Q: The target is the flagellar protein FliJ from Phyllobacteriaceae, with this sequence: MTSRPPNLSDQIRQTFRLANLRHEAAKSLRGEDQVAYNKVRTAYAEQRKTEIHAYQSEYQTRVEAERRRLIDKAGQKNKSYQHRGMGADKFDGDAITRQAERNVRQDHEQTLARLDQQETEIVGGILERAAHRQEQRETPKRHFQKAVDRRSGQERRTTRSRE

The starting design is an 88-residue minibinder: DSEENKQIIKEFLELFRKFEPDDKEEAIATFFRKIASAGVLSKETIKFFRKLLSPDDVEFFKKFFRKNRDNLPPEVVELLKAVIYPEQ

In silico complex, binder last:
Amino acid sequence: MTSRPPNLSDQIRQTFRLANLRHEAAKSLRGEDQVAYNKVRTAYAEQRKTEIHAYQSEYQTRVEAERRRLIDKAGQKNKSYQHRGMGADKFDGDAITRQAERNVRQDHEQTLARLDQQETEIVGGILERAAHRQEQRETPKRHFQKAVDRRSGQERRTTRSRE
Amino acid sequence: DSEENKQIIKEFLELFRKFEPDDKEEAIATFFRKIASAGVLSKETIKFFRKLLSPDDVEFFKKFFRKNRDNLPPEVVELLKAVIYPEQ
Repeated sequence: MTSRPPNLSDQIRQTFRLANLRHEAAKSLRGEDQVAYNKVRTAYAEQRKTEIHAYQSEYQTRVEAERRRLIDKAGQKNKSYQHRGMGADKFDGDAITRQAERNVRQDHEQTLARLDQQETEIVGGILERAAHRQEQRETPKRHFQKAVDRRSGQERRTTRSRE
Repeated sequence: DSEENKQIIKEFLELFRKFEPDDKEEAIATFFRKIASAGVLSKETIKFFRKLLSPDDVEFFKKFFRKNRDNLPPEVVELLKAVIYPEQ
């Protein structure tokens, strides 16, 4: 059974997940990680711009193609079962056009959502790797780094605990 | 229904307040387009929304509206006006 589209609450949370990750990235990433993030942000902005421009300029062409697809689909059904599905009568023609417009809009929105999902995964990965790199620099398990940074308990141990 | 809409507005504002200015503009446009297309607006929900806005939030929404009104769908314009300007 095909589920209904995500409800409004879920769509909003999904949409703003990327904006939140962008905020974290802009605030926290440095050096090479910042460069990688900016490249990803620019690449997806260009892809979004390309799809938005194409949708606007090709809208009628997309609707006409979808309209033909819907009519062909109805004709195939009629041939197969000798069933008069939908007519291309004067009133049904408008209904097919409206459905074609809805389908074209839905495809456009799905393309933009896919771009958002892809960007979210990549930016999340950049943030995770940056956080892991930070953790490795600060981990006490790196005795070599610990020795360079400080001797164990040098200043805080001057006053006490002698064994 | 009504409680879910109130929760959605709370969640939006919590995120919105964290965003940089450019992301704030995108967030307003996105949020209001989705709400307008879903037909979610009761007078009670609009009142609740206005009640949660700080003065800084209202000023940002007003600046956004003045900057972008010509590029927004009519239903989004009406929704923004209802949230920013009570009793219009």

Where do they meet?

A: On a helical face of the target, where nonpolar Leu8, Ile12, Phe16 and Ala19 lie among polar residues such as Thr15, Arg22 and Arg41. The binder approaches mainly with its first two helices. All structures and binding outcomes here are computed, and none is measured.

Q: The first step is A27F. Is this variant a poorer binder than the starting design?

A: No, it is predicted to bind far better. The binder's Ala27, in helix 2, makes no lasting contact, whereas Phe27 lies against the target's Thr15, Phe16 and Ala19. The ring probably fills a nonpolar space that a methyl group leaves empty. The binder also gains contacts from Lys18 to target His23 and from Asn71 to target Gln56. A27F is carried forward.

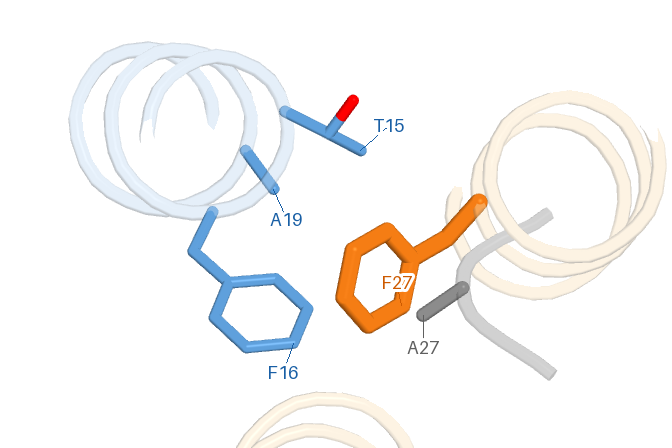
A27F beside target Thr15, Phe16 and Ala19, with the old side chain gray, the new one orange and target residues blue. Throughout, dashed lines are the polar contacts of just the one model drawn; the text goes by what most predictions agree on, which may be fewer bonds.

Q: Is I8H/T30S worse at binding than the best design so far?

A: No, it is predicted to be better. In binder helix 1, Ile8 touches the target's Ile12 and Phe16; His8 keeps Ile12 and hydrogen-bonds to target Ser9. In helix 2, Ser30 only grazes the target's Thr15, where Thr30 rests against it. Histidine may suit this partly polar spot, but neither change is tested alone. Both are kept.

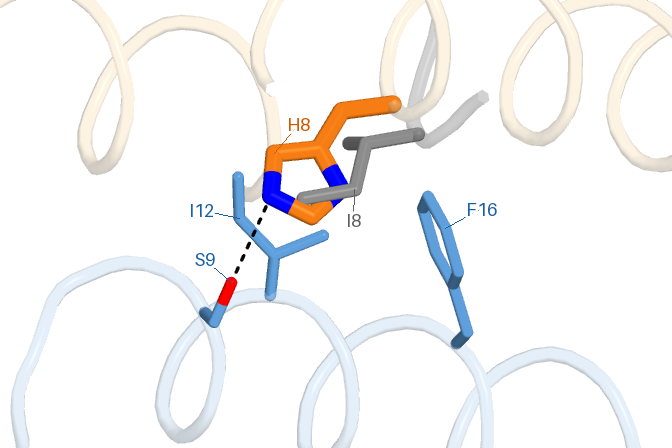
I8H with target Ser9, Ile12 and Phe16.

Q: How does S30Q stack up against the best design so far?

A: Behind it, in the prediction. The binder's Ser30 brushes target Thr15, while the longer Gln30 hydrogen-bonds to target Arg22. That arginine already pairs with binder Glu26, so glutamine may add little while crowding the site. Ser30 stays.

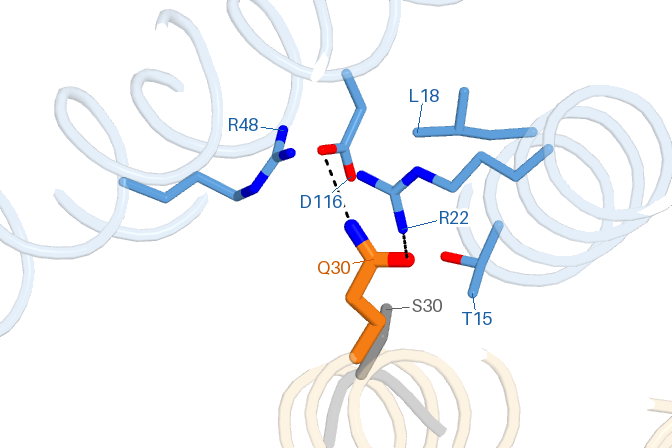
S30Q with target Thr15, Leu18, Arg22, Arg48 and Asp116.

Q: What verdict would you give E11Y/E26D/F27T?

A: Unfavourable; predicted binding drops sharply. The binder's Tyr11 keeps glutamate's contact with target Phe16 and adds a hydrogen bond to Asn20. But Glu26 forms salt bridges with target Arg22 and Arg41, and the shorter Asp26 holds only Arg41. Thr27 merely skims target Ala19, giving up the ring's broad contact. Those losses plausibly outweigh the gain, though their shares cannot be separated.

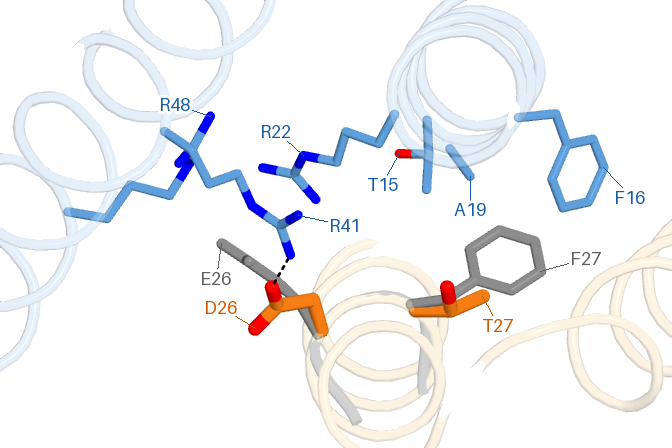
E26D and F27T with target Thr15, Phe16, Ala19, Arg22, Arg41 and Arg48.

Q: Is the E26Y variant a poorer binder than the best design so far?

A: Yes, a far poorer one by prediction. The binder's Tyr26 reaches target Leu18, Arg48 and Asp116, hydrogen-bonding to the last, but forfeits glutamate's salt bridges to Arg22 and Arg41. Binder Asp23 picks up Arg22, apparently without making up the loss. This arginine-rich patch seems to want a negative charge at position 26, so Glu26 stays.

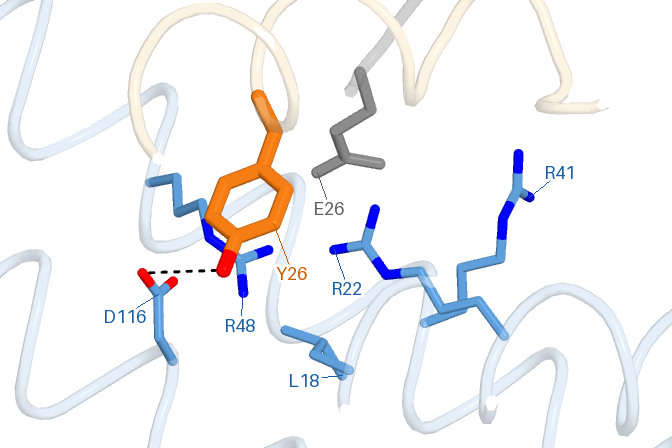
E26Y with target Leu18, Arg22, Arg41, Arg48 and Asp116.

Q: Is R33I worse at binding than the best design so far?

A: Yes, it is predicted to be worse. Arg33, in binder helix 2, leans on the target's Ile52, while Ile33 only brushes Ile52 and Leu112. Although these neighbours are nonpolar, the short, branched side chain probably lacks arginine's reach.

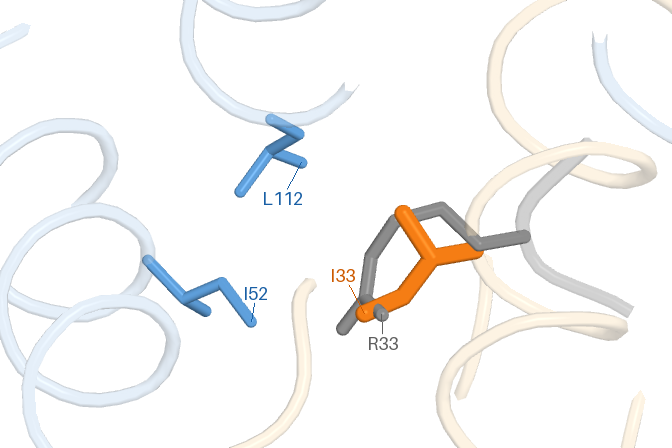
R33I with target Ile52 and Leu112.

Q: And how does R33F stack up?

A: Also behind the best design so far in predicted binding. The binder's Phe33 settles against target Leu112 but leaves Ile52, and binder Glu75 gains a salt bridge to target Arg105. Added hydrophobic bulk appears to be no substitute for a long, flexible side chain here. Arg33 stays.

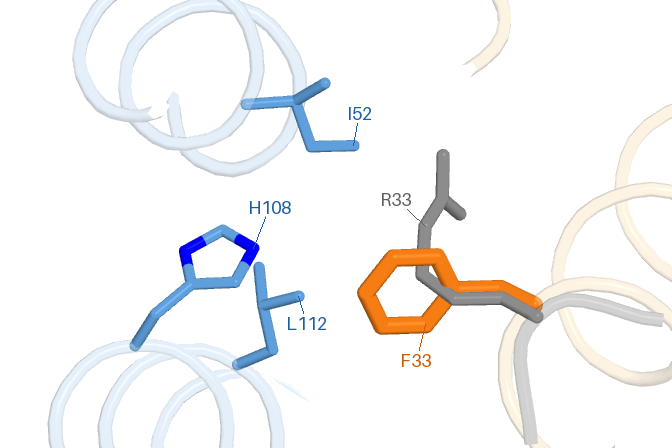
R33F with target Ile52, His108 and Leu112.

Q: What is the verdict on E11P?

A: Unfavourable; predicted binding goes down. Both Glu11 and Pro11 of the binder touch target Phe16, so the contacts do not explain it. Proline lacks a backbone NH for helical hydrogen bonding and may strain helix 1.

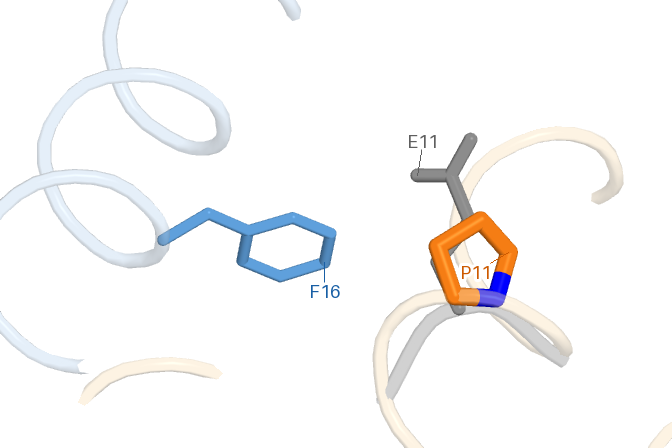
E11P with target Phe16.

Q: Is V40A/I84V a poorer binder than the best design so far?

A: No, it is predicted to be about equivalent. Binder position 40 is in a loop and 84 in helix 5, and neither has a lasting target contact before or after. The hydrogen bond from binder His8 to target Ser9 disappears, which suggests it is not essential. Neither change is kept.

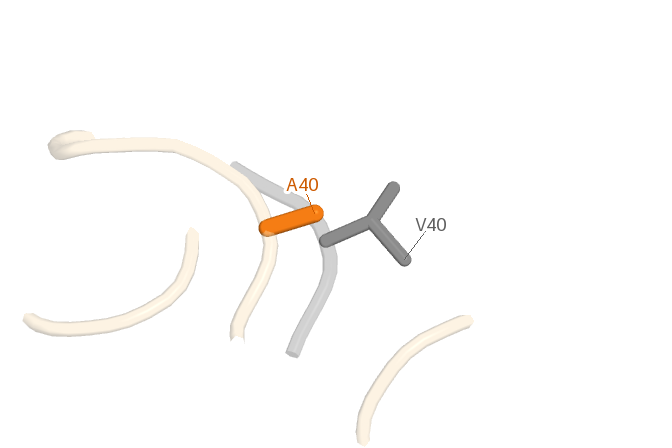
V40A, with no target residue close enough to be drawn.

Q: Is F12Y/R33A worse at binding?

A: Yes, its predicted binding falls below that of the best design so far. In binder helix 1, Tyr12 meets target Phe16 just as Phe12 does, while Ala33 loses arginine's contact with target Ile52. That loss fits the other results at position 33, but the added hydroxyl could also cost something.

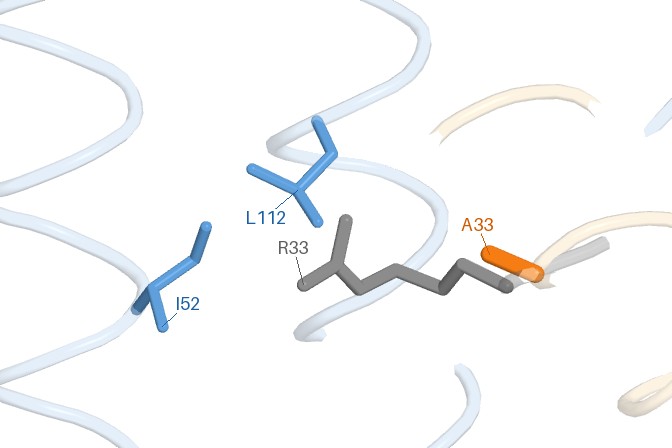
R33A with target Ile52 and Leu112.

Q: How does E11K/R33F stack up against the best design so far?

A: Far behind, as modelled. The binder's Lys11 still touches target Phe16, and Phe33 trades Ile52 for glancing contacts with target His108, Glu109 and Leu112. R33F alone costs less, so lysine appears to add harm. Charge repulsion is a possible cause, since Glu11 pairs with target Arg13 in the starting design.

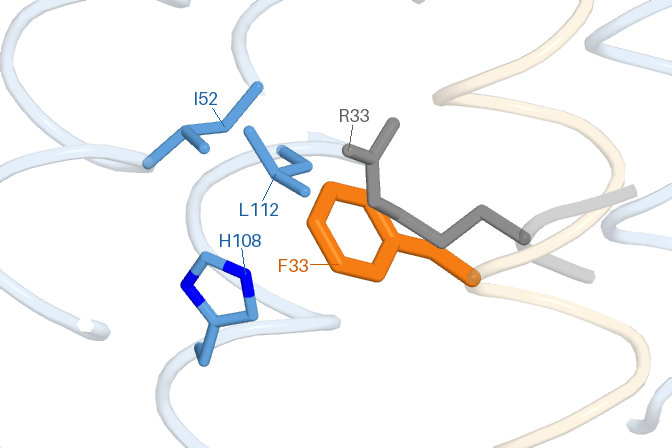
R33F with target Ile52, His108 and Leu112.

Q: What verdict would you give E11D/L15V/S30G?

A: Unfavourable; computed binding falls a long way. The binder's Asp11 retains target Phe16, and Gly30 grazes target Thr15 as serine does. Val15, however, loses leucine's contact with Phe16 and only just reaches target Asn20. All three new residues also favour helices less than the old ones, so weaker helices may share the blame.

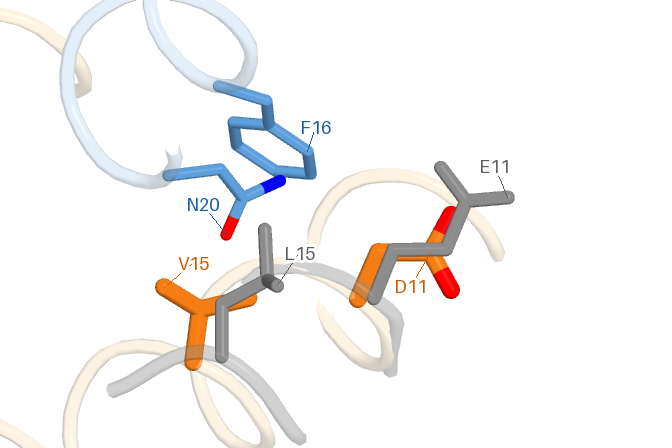
L15V and E11D with target Phe16 and Asn20.

Q: Is the F12L variant a poorer binder than the best design so far?

A: Yes, it is predicted to be far poorer. The binder's Leu12 still touches target Phe16, and the His8 hydrogen bond to target Ser9 goes. Since V40A/I84V loses that bond without apparent cost, the missing ring is the likelier cause. Phe12 may fit Phe16 more closely or support neighbouring binder side chains.

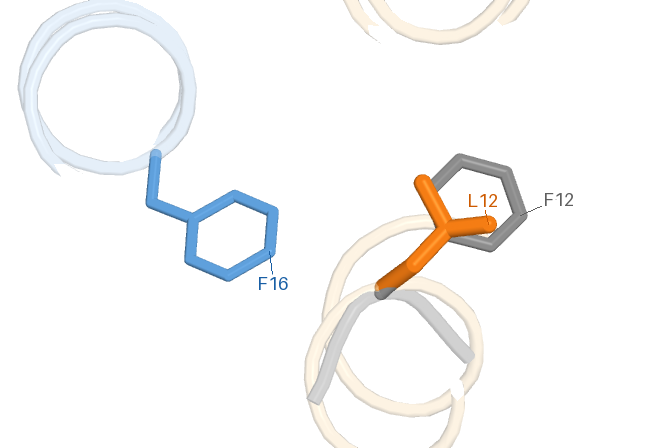
F12L with target Phe16.

Q: Is L15D/E26H/S30L worse at binding than the best design so far?

A: Yes, it is predicted to be far worse, and the complex is too uncertain for new contacts to be read. In the binder, Asp15 puts a charge where leucine meets target Phe16, His26 removes the acid facing target Arg22 and Arg41, and Leu30 adds bulk near target Thr15. Any of these could contribute.

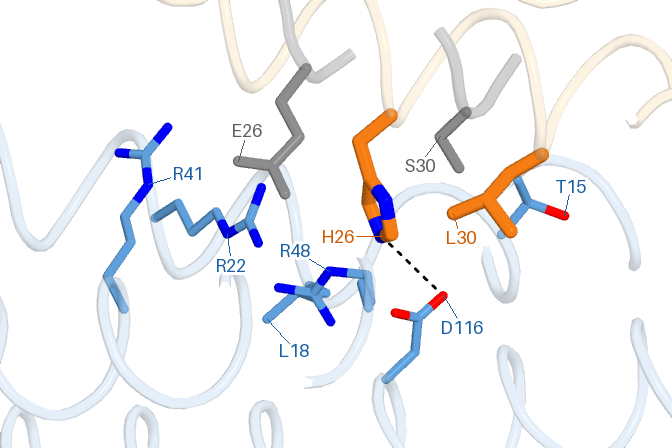
E26H and S30L with target Thr15, Leu18, Arg22, Arg41, Arg48 and Asp116.

Q: How does K18E/K34Y stack up?

A: Behind the best design so far, by prediction. Binder Lys18 rests against target His23, which Glu18 hardly reaches. Binder Lys34 lies along target Gln11 and Ile12; Tyr34 keeps Gln11, meets Thr15 and hydrogen-bonds to Asp116, but leaves Ile12. Binder Ile35 also loses Ile12, and His8 its hydrogen bond. Poorer cover of Ile12 may matter, though neither change is isolated. Both lysines stay.

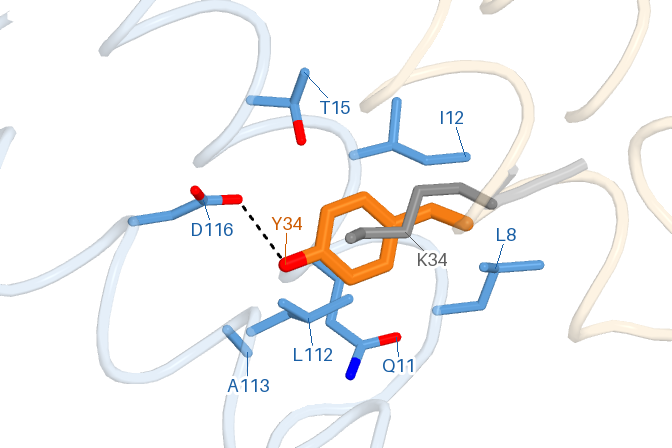
K34Y with target Leu8, Gln11, Ile12, Thr15, Leu112, Ala113 and Asp116.

Q: What is the verdict on F19I/A38L/N71Y?

A: Favourable; predicted binding rises greatly. In binder helix 4, Asn71 only skims target Ile52 and Gln56, whereas Tyr71 lies against Ile52, His53 and Gln56. Leu38 offers target Leu8 a larger nonpolar partner than alanine does. Ile19, in a loop, touches target Ala19 and His23 more lightly than Phe19, while nearby binder Leu15, Glu20 and Asp23 gain contacts with target Asn20, Ala26 and Arg22, respectively. Broader packing probably explains the gain, but no single change can be credited. All three are kept.

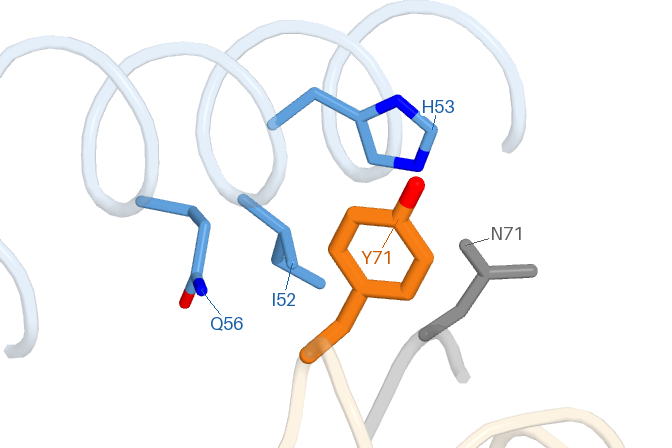
N71Y with target Ile52, His53 and Gln56.

Q: Which design is best overall?

A: The one carrying I8H/F19I/A27F/T30S/A38L/N71Y, which has a confidently modelled interface and is predicted to bind far better than the start: DSEENKQHIKEFLELFRKIEPDDKEEFIASFFRKIASLGVLSKETIKFFRKLLSPDDVEFFKKFFRKNRDYLPPEVVELLKAVIYPEQ

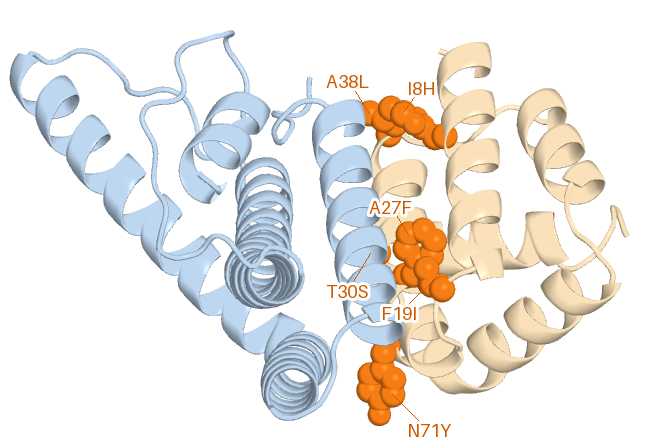
The whole final complex, with the target pale blue, the binder pale orange and side chains that differ from the start as orange spheres.

Q: What does this target want from a binder?

A: The predictions favour nonpolar cover for the target's Ile12, Phe16 and Ala19. Single changes support phenylalanine at binder positions 12 and 27, with Leu15 and Phe31 completing the patch. They also favour glutamate at binder position 26, which in the final model pairs with target Arg22, Arg41 and Arg48, helped by Asp23 at Arg41.

Around that centre, they prefer binder Glu11, a small Ser30 beside target Thr15, and Arg33, although its contact with target Ile52 is not evident in the final model. Binder His8, Ile19, Leu38 and Tyr71 are supported only in combinations.

The predictions disfavour shrinking the central rings, removing the charge at position 26, putting proline or lysine at 11, and using nonpolar replacements at 33. They also warn against trading established packing or salt bridges for a new hydrogen bond.